Scientist: How does a small helical binder grip a surface where acidic side chains crowd around a few hydrophobic ones? The target is a bacterial DNA starvation/stationary phase protection protein.

Target sequence: MISKPERAATNGRVTRFPIALDVAVCAASVENLNQLLADTISLRDLYKKHHWQVSGPTFYQLHLLFDKHFGEQSELVDEIAERIQTLGGVSIAVAHDVAETTLIPRAPRARDEASVQITRLLHAHEIVLDEARAMARQAAAAGDDGTNDLLVSDVIRTNERQVWFIAEHLVGDGAGR

Starting minibinder, 66 residues: VSLRALLRLDWDSLEFQEAFVKFLKEVAEKNPNNVTPFLRAIREAKHSDKSPEELVEEFERELREQ

Predicted complex (target, then binder):
């Protein structure tokens, strides 16, 4: 271990760890991942809100599915945050910082019908997926293979599968007829 | 859609979301190194009292300095 890593966190710079990546590459990935982290935390919390508030004929399925998706997003939150720290950055965490950073639209306080909840979640997933794809392209171009792999293998694939599971509830003429 | 037009939209609207994701795809395809400064510009715009014109000018200057 290097005996005195440089402190950087509060001004957007990264602590230099001996991981064979340029500091500028690490800094760019950290900045990107903190945006994605804020948006993933927001999406995670949307799933929990809807888990509590869902109603209607699909209540049992969606009540369980939304909480399962909340748990999967929680795992992604930790993976993203720890990658930020591995790169020498400082992950955001607290609600005020998330609210300042997230690009996920604020949901109304009111309870909505399940189809509205699903549509809101699909819109949030689209933001996260488009961010993750753009960030993965940048990481690959910069030689940050670890960030690219996290984005492609974990963030993108988990979000795509969750989209599939909730979007099927909106399929055309009533799904499964 | 232009960056200036994007920055004038209601941040919580679907219209903003659609424009944002479209512009992000274009940025990433043209030069992936511009993803970070683009997202920074969006974050700064969200909380800035600067005009969209000022924010676009700063973003373009940052890209030239890369």
């Amino acid at each position: 271990m290097i005996s005195k890593p440089e402190r950087a966190a509060t001004n957007g710079r990264v602590t230099r760890f001996p991981i064979a990546l340029d500091v500028a590459v690490c800094a760019a990935s950290v900045e990107n991942l903190n945006q994605l982290l804020a948006d993933t935390i927001s999406l995670r919390d949307l799933y929990k809100k809807h888990h509590w508030q869902v109603s209607g004929p699909t209540f049992y399925q969606l009540h369980l599915l939304f909480d399962k998706h909340f748990g999967e997003q929680s795992e992604l939150v930790d993976e993203i945050a720890e990658r930020i720290q591995t790169l020498g950055g400082v992950s955001i965490a607290v609600a005020h910082d998330v609210a300042e950073t997230t690009l996920i639209p604020r949901a109304p306080r009111a309870r909505d019908e399940a189809s509205v909840q699903i549509t809101r979640l699909l819109h949030a997933h689209e933001i996260v997926l488009d961010e993750a794809r753009a960030m993965a392209r940048q990481a690959a171009a910069a030689g940050d293979d670890g960030t690219n792999d996290l984005l492609v293998s974990d963030v993108i694939r988990t979000n795509e599968r969750q989209v599939w599971f909730i979007a099927e509830h909106l399929v055309g003429d009533g799904a499964g007829r | 859609v232009s960056l200036r037009a994007l920055l004038r939209l209601d941040w919580d609207s679907l219209e903003f979301q659609e424009a944002f994701v479209k512009f992000l795809k274009e940025v990433a395809e043209k030069n992936p190194n511009n993803v970070t400064p683009f997202l920074r510009a969006i974050r700064e715009a969200k909380h800035s009292d600067k005009s969209p014109e000022e924010l676009v000018e700063e973003f373009e200057r940052e890209l030239r300095e890369q």

Colleague: It has to cover the greasy spots while giving nearby charges suitable partners. Initially, the binder's second helix lies along the target's His123 to Ala134, while its third reaches the target's Glu31, Glu100 and Gln138. All structures and outcomes here are computed, not measured.

Scientist: What does Asn33Leu + His47Thr do, in the binder's third helix?

Colleague: Predicted binding is weaker. Leu33 finds the target's Ala141, but Thr47 lacks histidine's hydrogen bond to the target's Glu100 backbone, and binder Lys25 loses its salt bridge to target Asp130. The polar losses may outweigh the new packing.

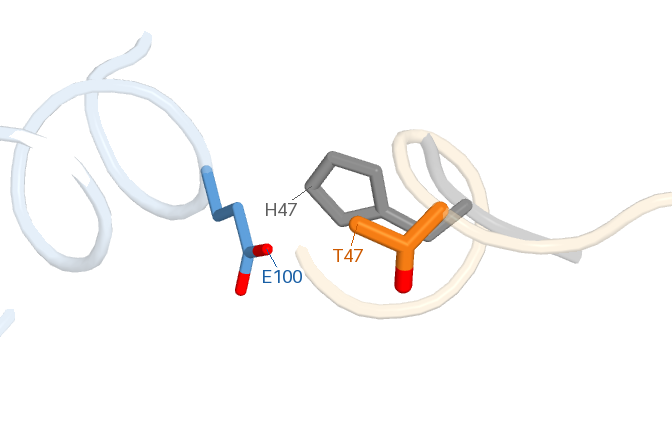
His47Thr beside the target's Glu100, with the old side chain gray, the new one orange and target residues blue. Dashes in these pictures mark polar contacts in a single prediction; some don't hold up in repeat predictions, and the text doesn't count them.

Scientist: Back on the starting design, Phe20Tyr + Lys46Ser?

Colleague: Computed binding goes down sharply, with no reliable placement of the binder. Phe20 originally rests against the target's Leu103 and Glu131, and Lys46 hydrogen-bonds to the target's Thr102 backbone. Serine may be too short for that, but the edits cannot be separated.

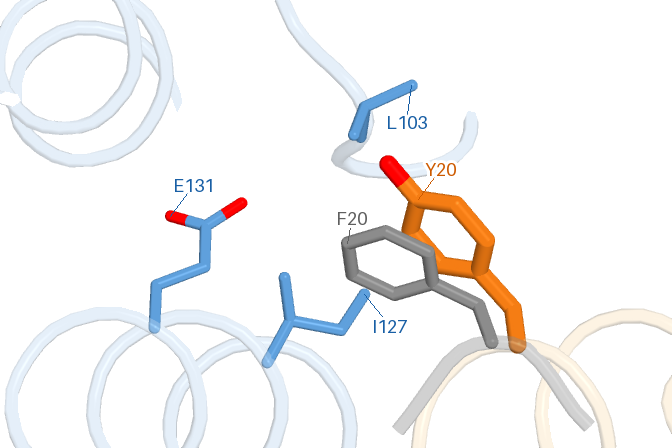
Phe20Tyr overlaid on the earlier pose, near the target's Leu103, Ile127 and Glu131.

Scientist: And Ala28Gly + Thr36Ile?

Colleague: Predicted affinity decreases, and the binder shifts. Gly28 gives up alanine's contact with the target's Ala134. Ile36 touches the target's Ala134, Met135 and Gln138, but has no hydroxyl to keep threonine's hydrogen bonds to target Asn32 and Gln138, which may help position the helix.

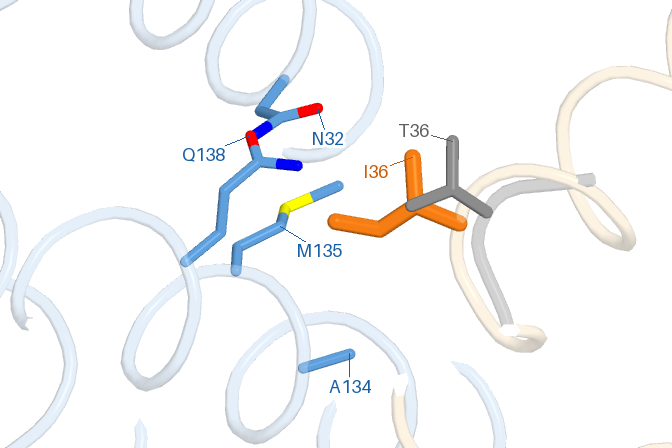
Thr36Ile, with the old binder overlaid on the new pose, near the target's Asn32, Ala134, Met135 and Gln138.

Scientist: What about Gln17Phe + Phe20Tyr + Pro32Leu + Ile42Leu?

Colleague: That design is less likely to bind, by the model. Tyr20 gains a hydrogen bond to the target's Glu131, and Leu42 keeps contact with target Leu103. However, Phe17 drops glutamine's bond to the target's His123 backbone, and Leu32 only grazes target Arg137 and Gln138, where proline sits snugly.

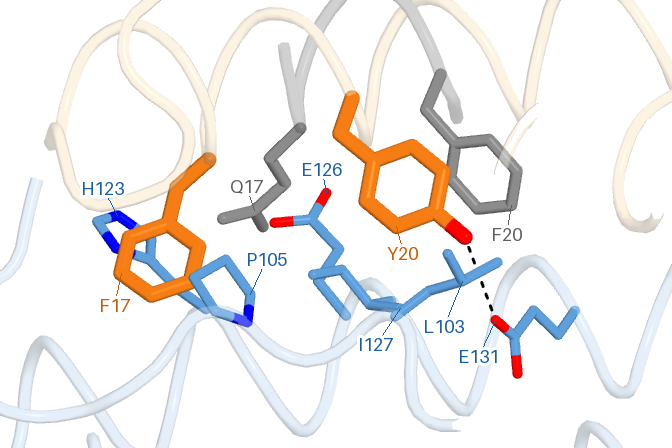
Gln17Phe + Phe20Tyr near the target's Leu103, His123, Ile127 and Glu131.

Scientist: How does Phe20Asp + Val35Arg fare?

Colleague: It is predicted to destabilize the complex severely, leaving no trustworthy pose. Aspartate would replace a ring against the target's Leu103 with a negative charge near its Glu131. Arginine may also crowd valine's spot by the target's Ala134.

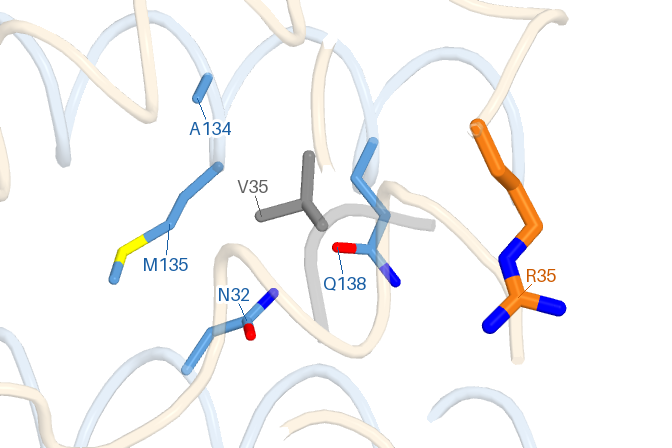
Val35Arg overlaid on the earlier pose, near the target's Asn32, Ala134, Met135 and Gln138.

Scientist: Next, Gln17Lys + Glu29Asp, in the second helix?

Colleague: Predicted affinity increases, making this the running best. Lys17 still lies against the target's His123 and Ile127, and adds a salt bridge to its Glu126. Asp29 pairs with the target's Arg137, which glutamate hardly reaches. Together they plausibly outweigh the losses, including binder Lys25's bridge to target Asp130.

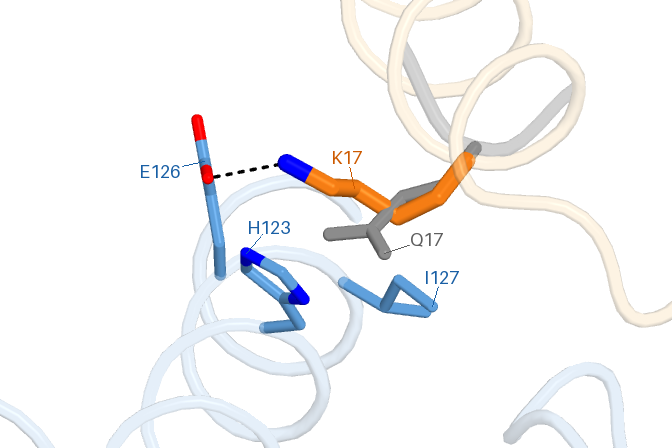
Gln17Lys beside the target's His123, Glu126 and Ile127.

Scientist: On that design, Val21Leu + Asp29Glu + Asn33Gly + Thr36Ser?

Colleague: Predicted binding is far weaker, and the pose becomes uncertain. The step reverses the edit that pairs with the target's Arg137 and removes threonine's methyl near target Ala28 and Glu31. Either could matter, as could the other edits.

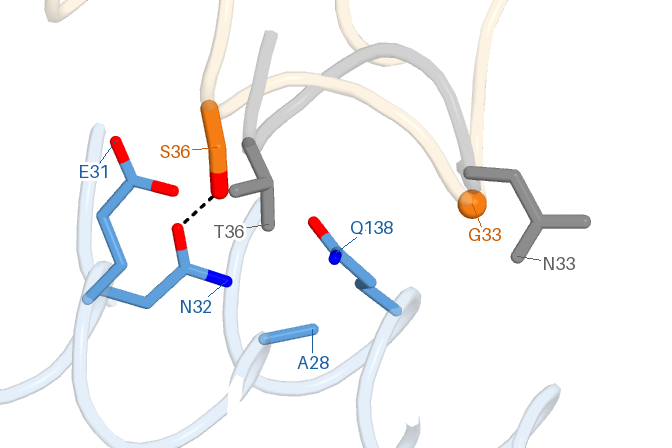
Thr36Ser + Asn33Gly near the target's Ala28, Glu31, Asn32 and Gln138.

Scientist: What happens with Thr36His + Arg43His?

Colleague: Computed binding drops steeply, with no dependable docking. A ring may not fit threonine's place between the target's Asn32 and Gln138. Histidine, shorter than arginine and mostly neutral, is also unlikely to keep the salt bridge to target Glu31.

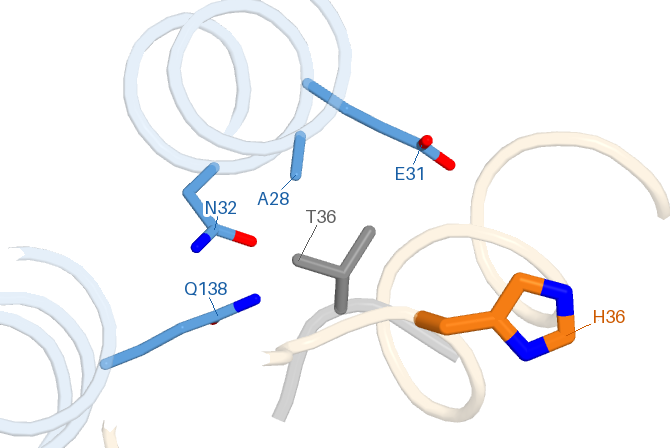
Thr36His overlaid on the earlier pose, near the target's Ala28, Glu31, Asn32 and Gln138.

Scientist: And Asn33Gly + Ala41Met?

Colleague: This step is predicted to stabilize the complex and becomes the running best. Binder position 33 only brushes the target's Gln138 before and after, and position 41 makes no lasting contact. Binder Phe16 newly meets target Leu103, but the contacts don't explain how the edits help.

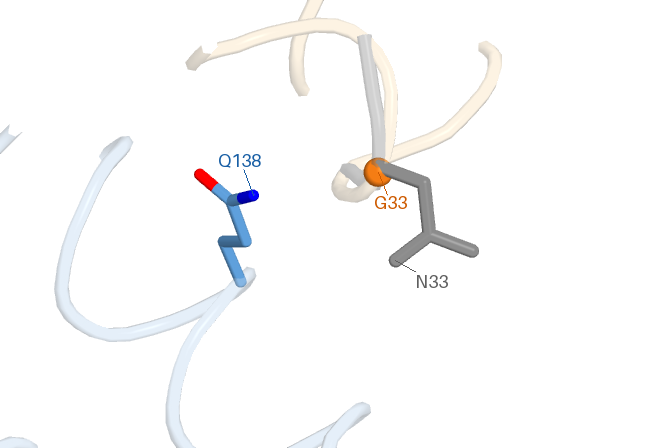
Asn33Gly beside the target's Gln138.

Scientist: With those kept, Leu24Arg + Arg40Ile + Arg43Ala + Lys46Leu?

Colleague: By the model, it is much less likely to bind, and no convincing pose emerges. Both arginines that pair with the target's Glu31 disappear, as does the lysine that bonds to its Thr102 backbone. A charge also replaces the leucine nestled against target Asp130, Glu131 and Ala134.

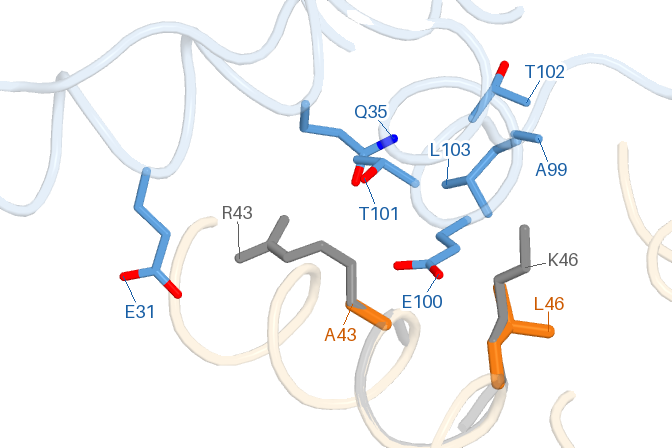
Lys46Leu + Arg43Ala overlaid on the earlier pose, near the target's Glu31, Gln35 and Ala99 to Leu103.

Scientist: How about Leu24His + Thr36His?

Colleague: Predicted affinity falls greatly, with the binder's position unresolved. Polar rings replace both the leucine by the target's Ala134 and the threonine bonded to its Asn32 and Gln138. Poor fit at either spot is plausible.

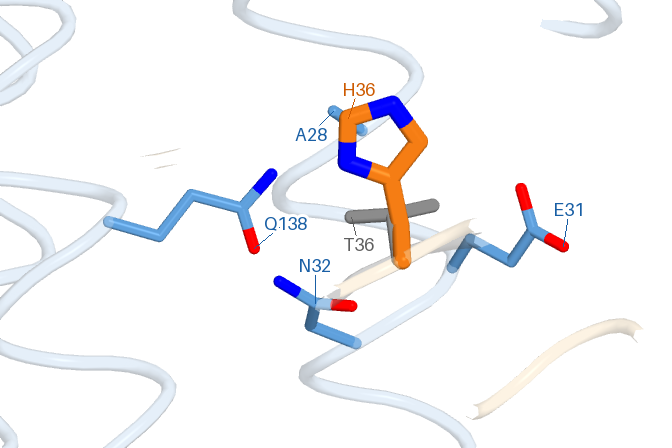
Thr36His overlaid on the earlier pose, beside the target's Ala28, Glu31, Asn32 and Gln138.

Scientist: What of Asp12Tyr + Lys46Gln?

Colleague: The complex is predicted to be strongly destabilized, with no clear arrangement. Both original residues bond to the backbone of one target loop, the binder's Asp12 at Arg106 and its Lys46 at Thr102. The replacements can hydrogen-bond too, but perhaps with unsuitable geometry.

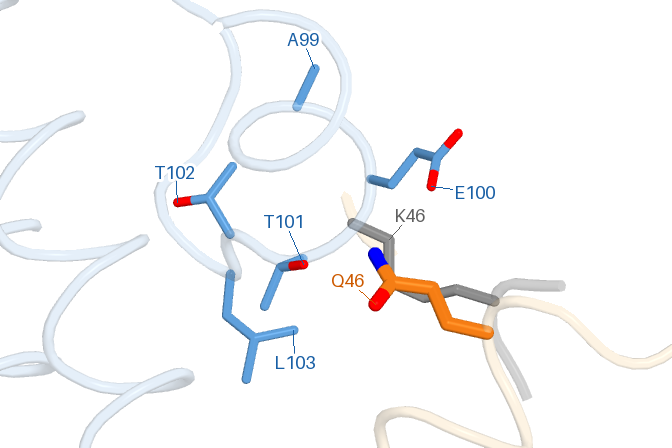
Lys46Gln overlaid on the earlier pose, near the target's Ala99 to Leu103.

Scientist: Then Leu24Ala + Arg43Lys?

Colleague: Computed binding goes far down, again without a credible pose. Alanine could leave a gap by the target's Glu131 and Ala134. Lysine keeps the charge, but may not reproduce arginine's simultaneous hold on target Glu31 and Gln35.

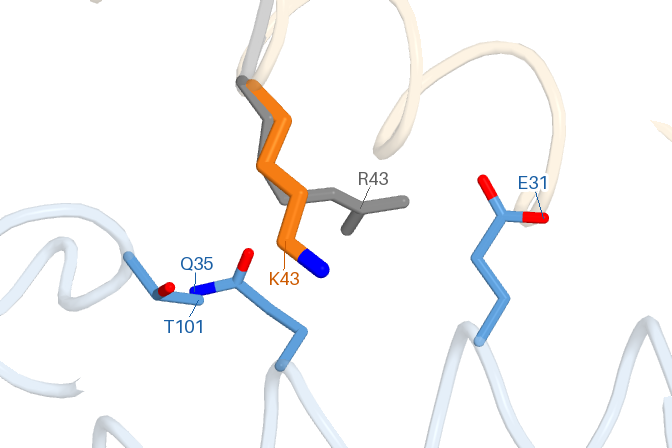
Arg43Lys overlaid on the earlier pose, near the target's Glu31, Gln35 and Thr101.

Scientist: What does Ala28Arg + Lys46Tyr give?

Colleague: Much weaker predicted binding, and a shifted binder. Arg28 pairs with the target's Asp130 but approaches its Arg137, which probably repels it. Tyr46 trades the bond to the target's Thr102 backbone for contact with its Leu103, and binder Asp12 loses its bond to target Arg106.

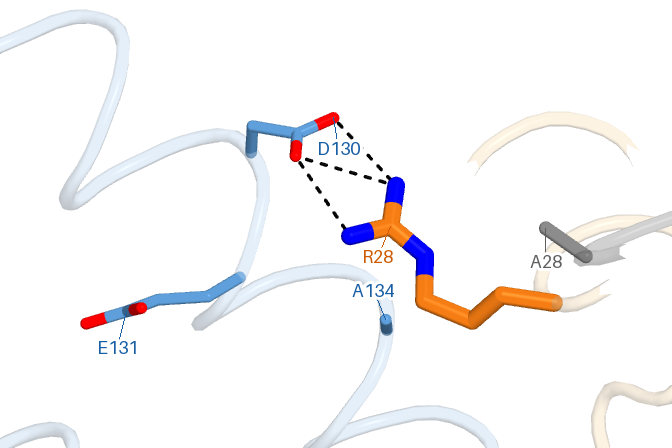
Ala28Arg, with the old binder overlaid on the new pose, near the target's Asp130, Glu131 and Ala134.

Scientist: And Lys17Met + His47Asp?

Colleague: Predicted affinity decreases markedly. Met17 touches the target's Pro105, Arg120, His123 and Ala124, but forfeits the salt bridge to its Glu126. Asp47 loses histidine's contact with target Glu100, possibly through charge repulsion.

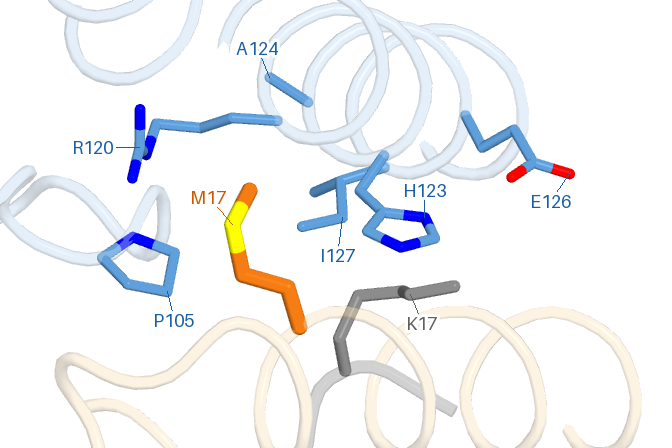
Lys17Met near the target's Pro105, Arg120, His123, Ala124, Glu126 and Ile127.

Scientist: What about Phe20Tyr + Val21Leu + Lys25Arg + His47Val?

Colleague: Computed binding goes up, giving a new running best. Tyr20 stays against the target's Leu103 and hydrogen-bonds to its Glu131. Leu21 spans target Glu126, Ile127 and Asp130, where valine touches just Asp130, and Arg25 restores the salt bridge to that aspartate. Val47 cannot bond to the target's Glu100 backbone, but binder Lys46 now does. Tyr20 and Leu21 also appear in losing steps, so accompanying edits seem to matter, and none earns credit alone.

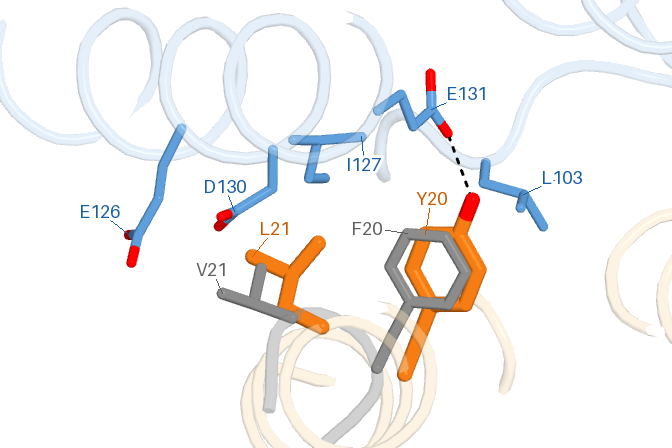
Phe20Tyr + Val21Leu near the target's Leu103, Glu126, Ile127, Asp130 and Glu131.

Scientist: Which design is best overall?

Colleague: That one, with a confidently modelled interface and far stronger predicted binding than the start. It carries Gln17Lys + Phe20Tyr + Val21Leu + Lys25Arg + Glu29Asp + Asn33Gly + Ala41Met + His47Val.

Final sequence: VSLRALLRLDWDSLEFKEAYLKFLREVADKNPGNVTPFLRMIREAKVSDKSPEELVEEFERELREQ

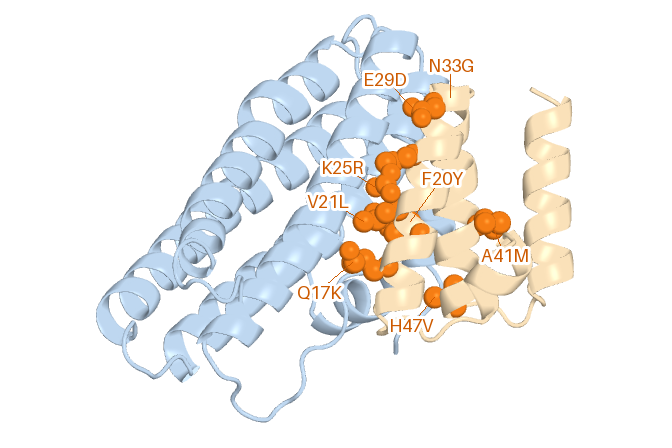
The final complex, with the target pale blue, the binder pale orange and side chains that differ from the start as orange spheres.

Scientist: So what does this target want from a binder?

Colleague: The predictions favor close packing ringed by matched charges. On the binder, that means an aromatic ring at 20, leucines at 21 and 24, and compact Ala28 and Val35, covering the target's Leu103, Ile127 and Ala134. Positive side chains at binder positions 17, 25, 40 and 43 meet target Glu126, Asp130 and Glu31, while binder Asp29 meets target Arg137. The binder's Thr36 bonds to target Asn32 and Gln138, and its Asp12 and Lys46 hold the target's loop backbone.

Since the edits come in groups, the cautions are inferences. The predictions disfavor acidic residues at binder positions 20 and 47, arginine at 28 beside the target's Arg137, and replacing the binder's Leu24, Thr36, Arg43 or Lys46, even with similar side chains.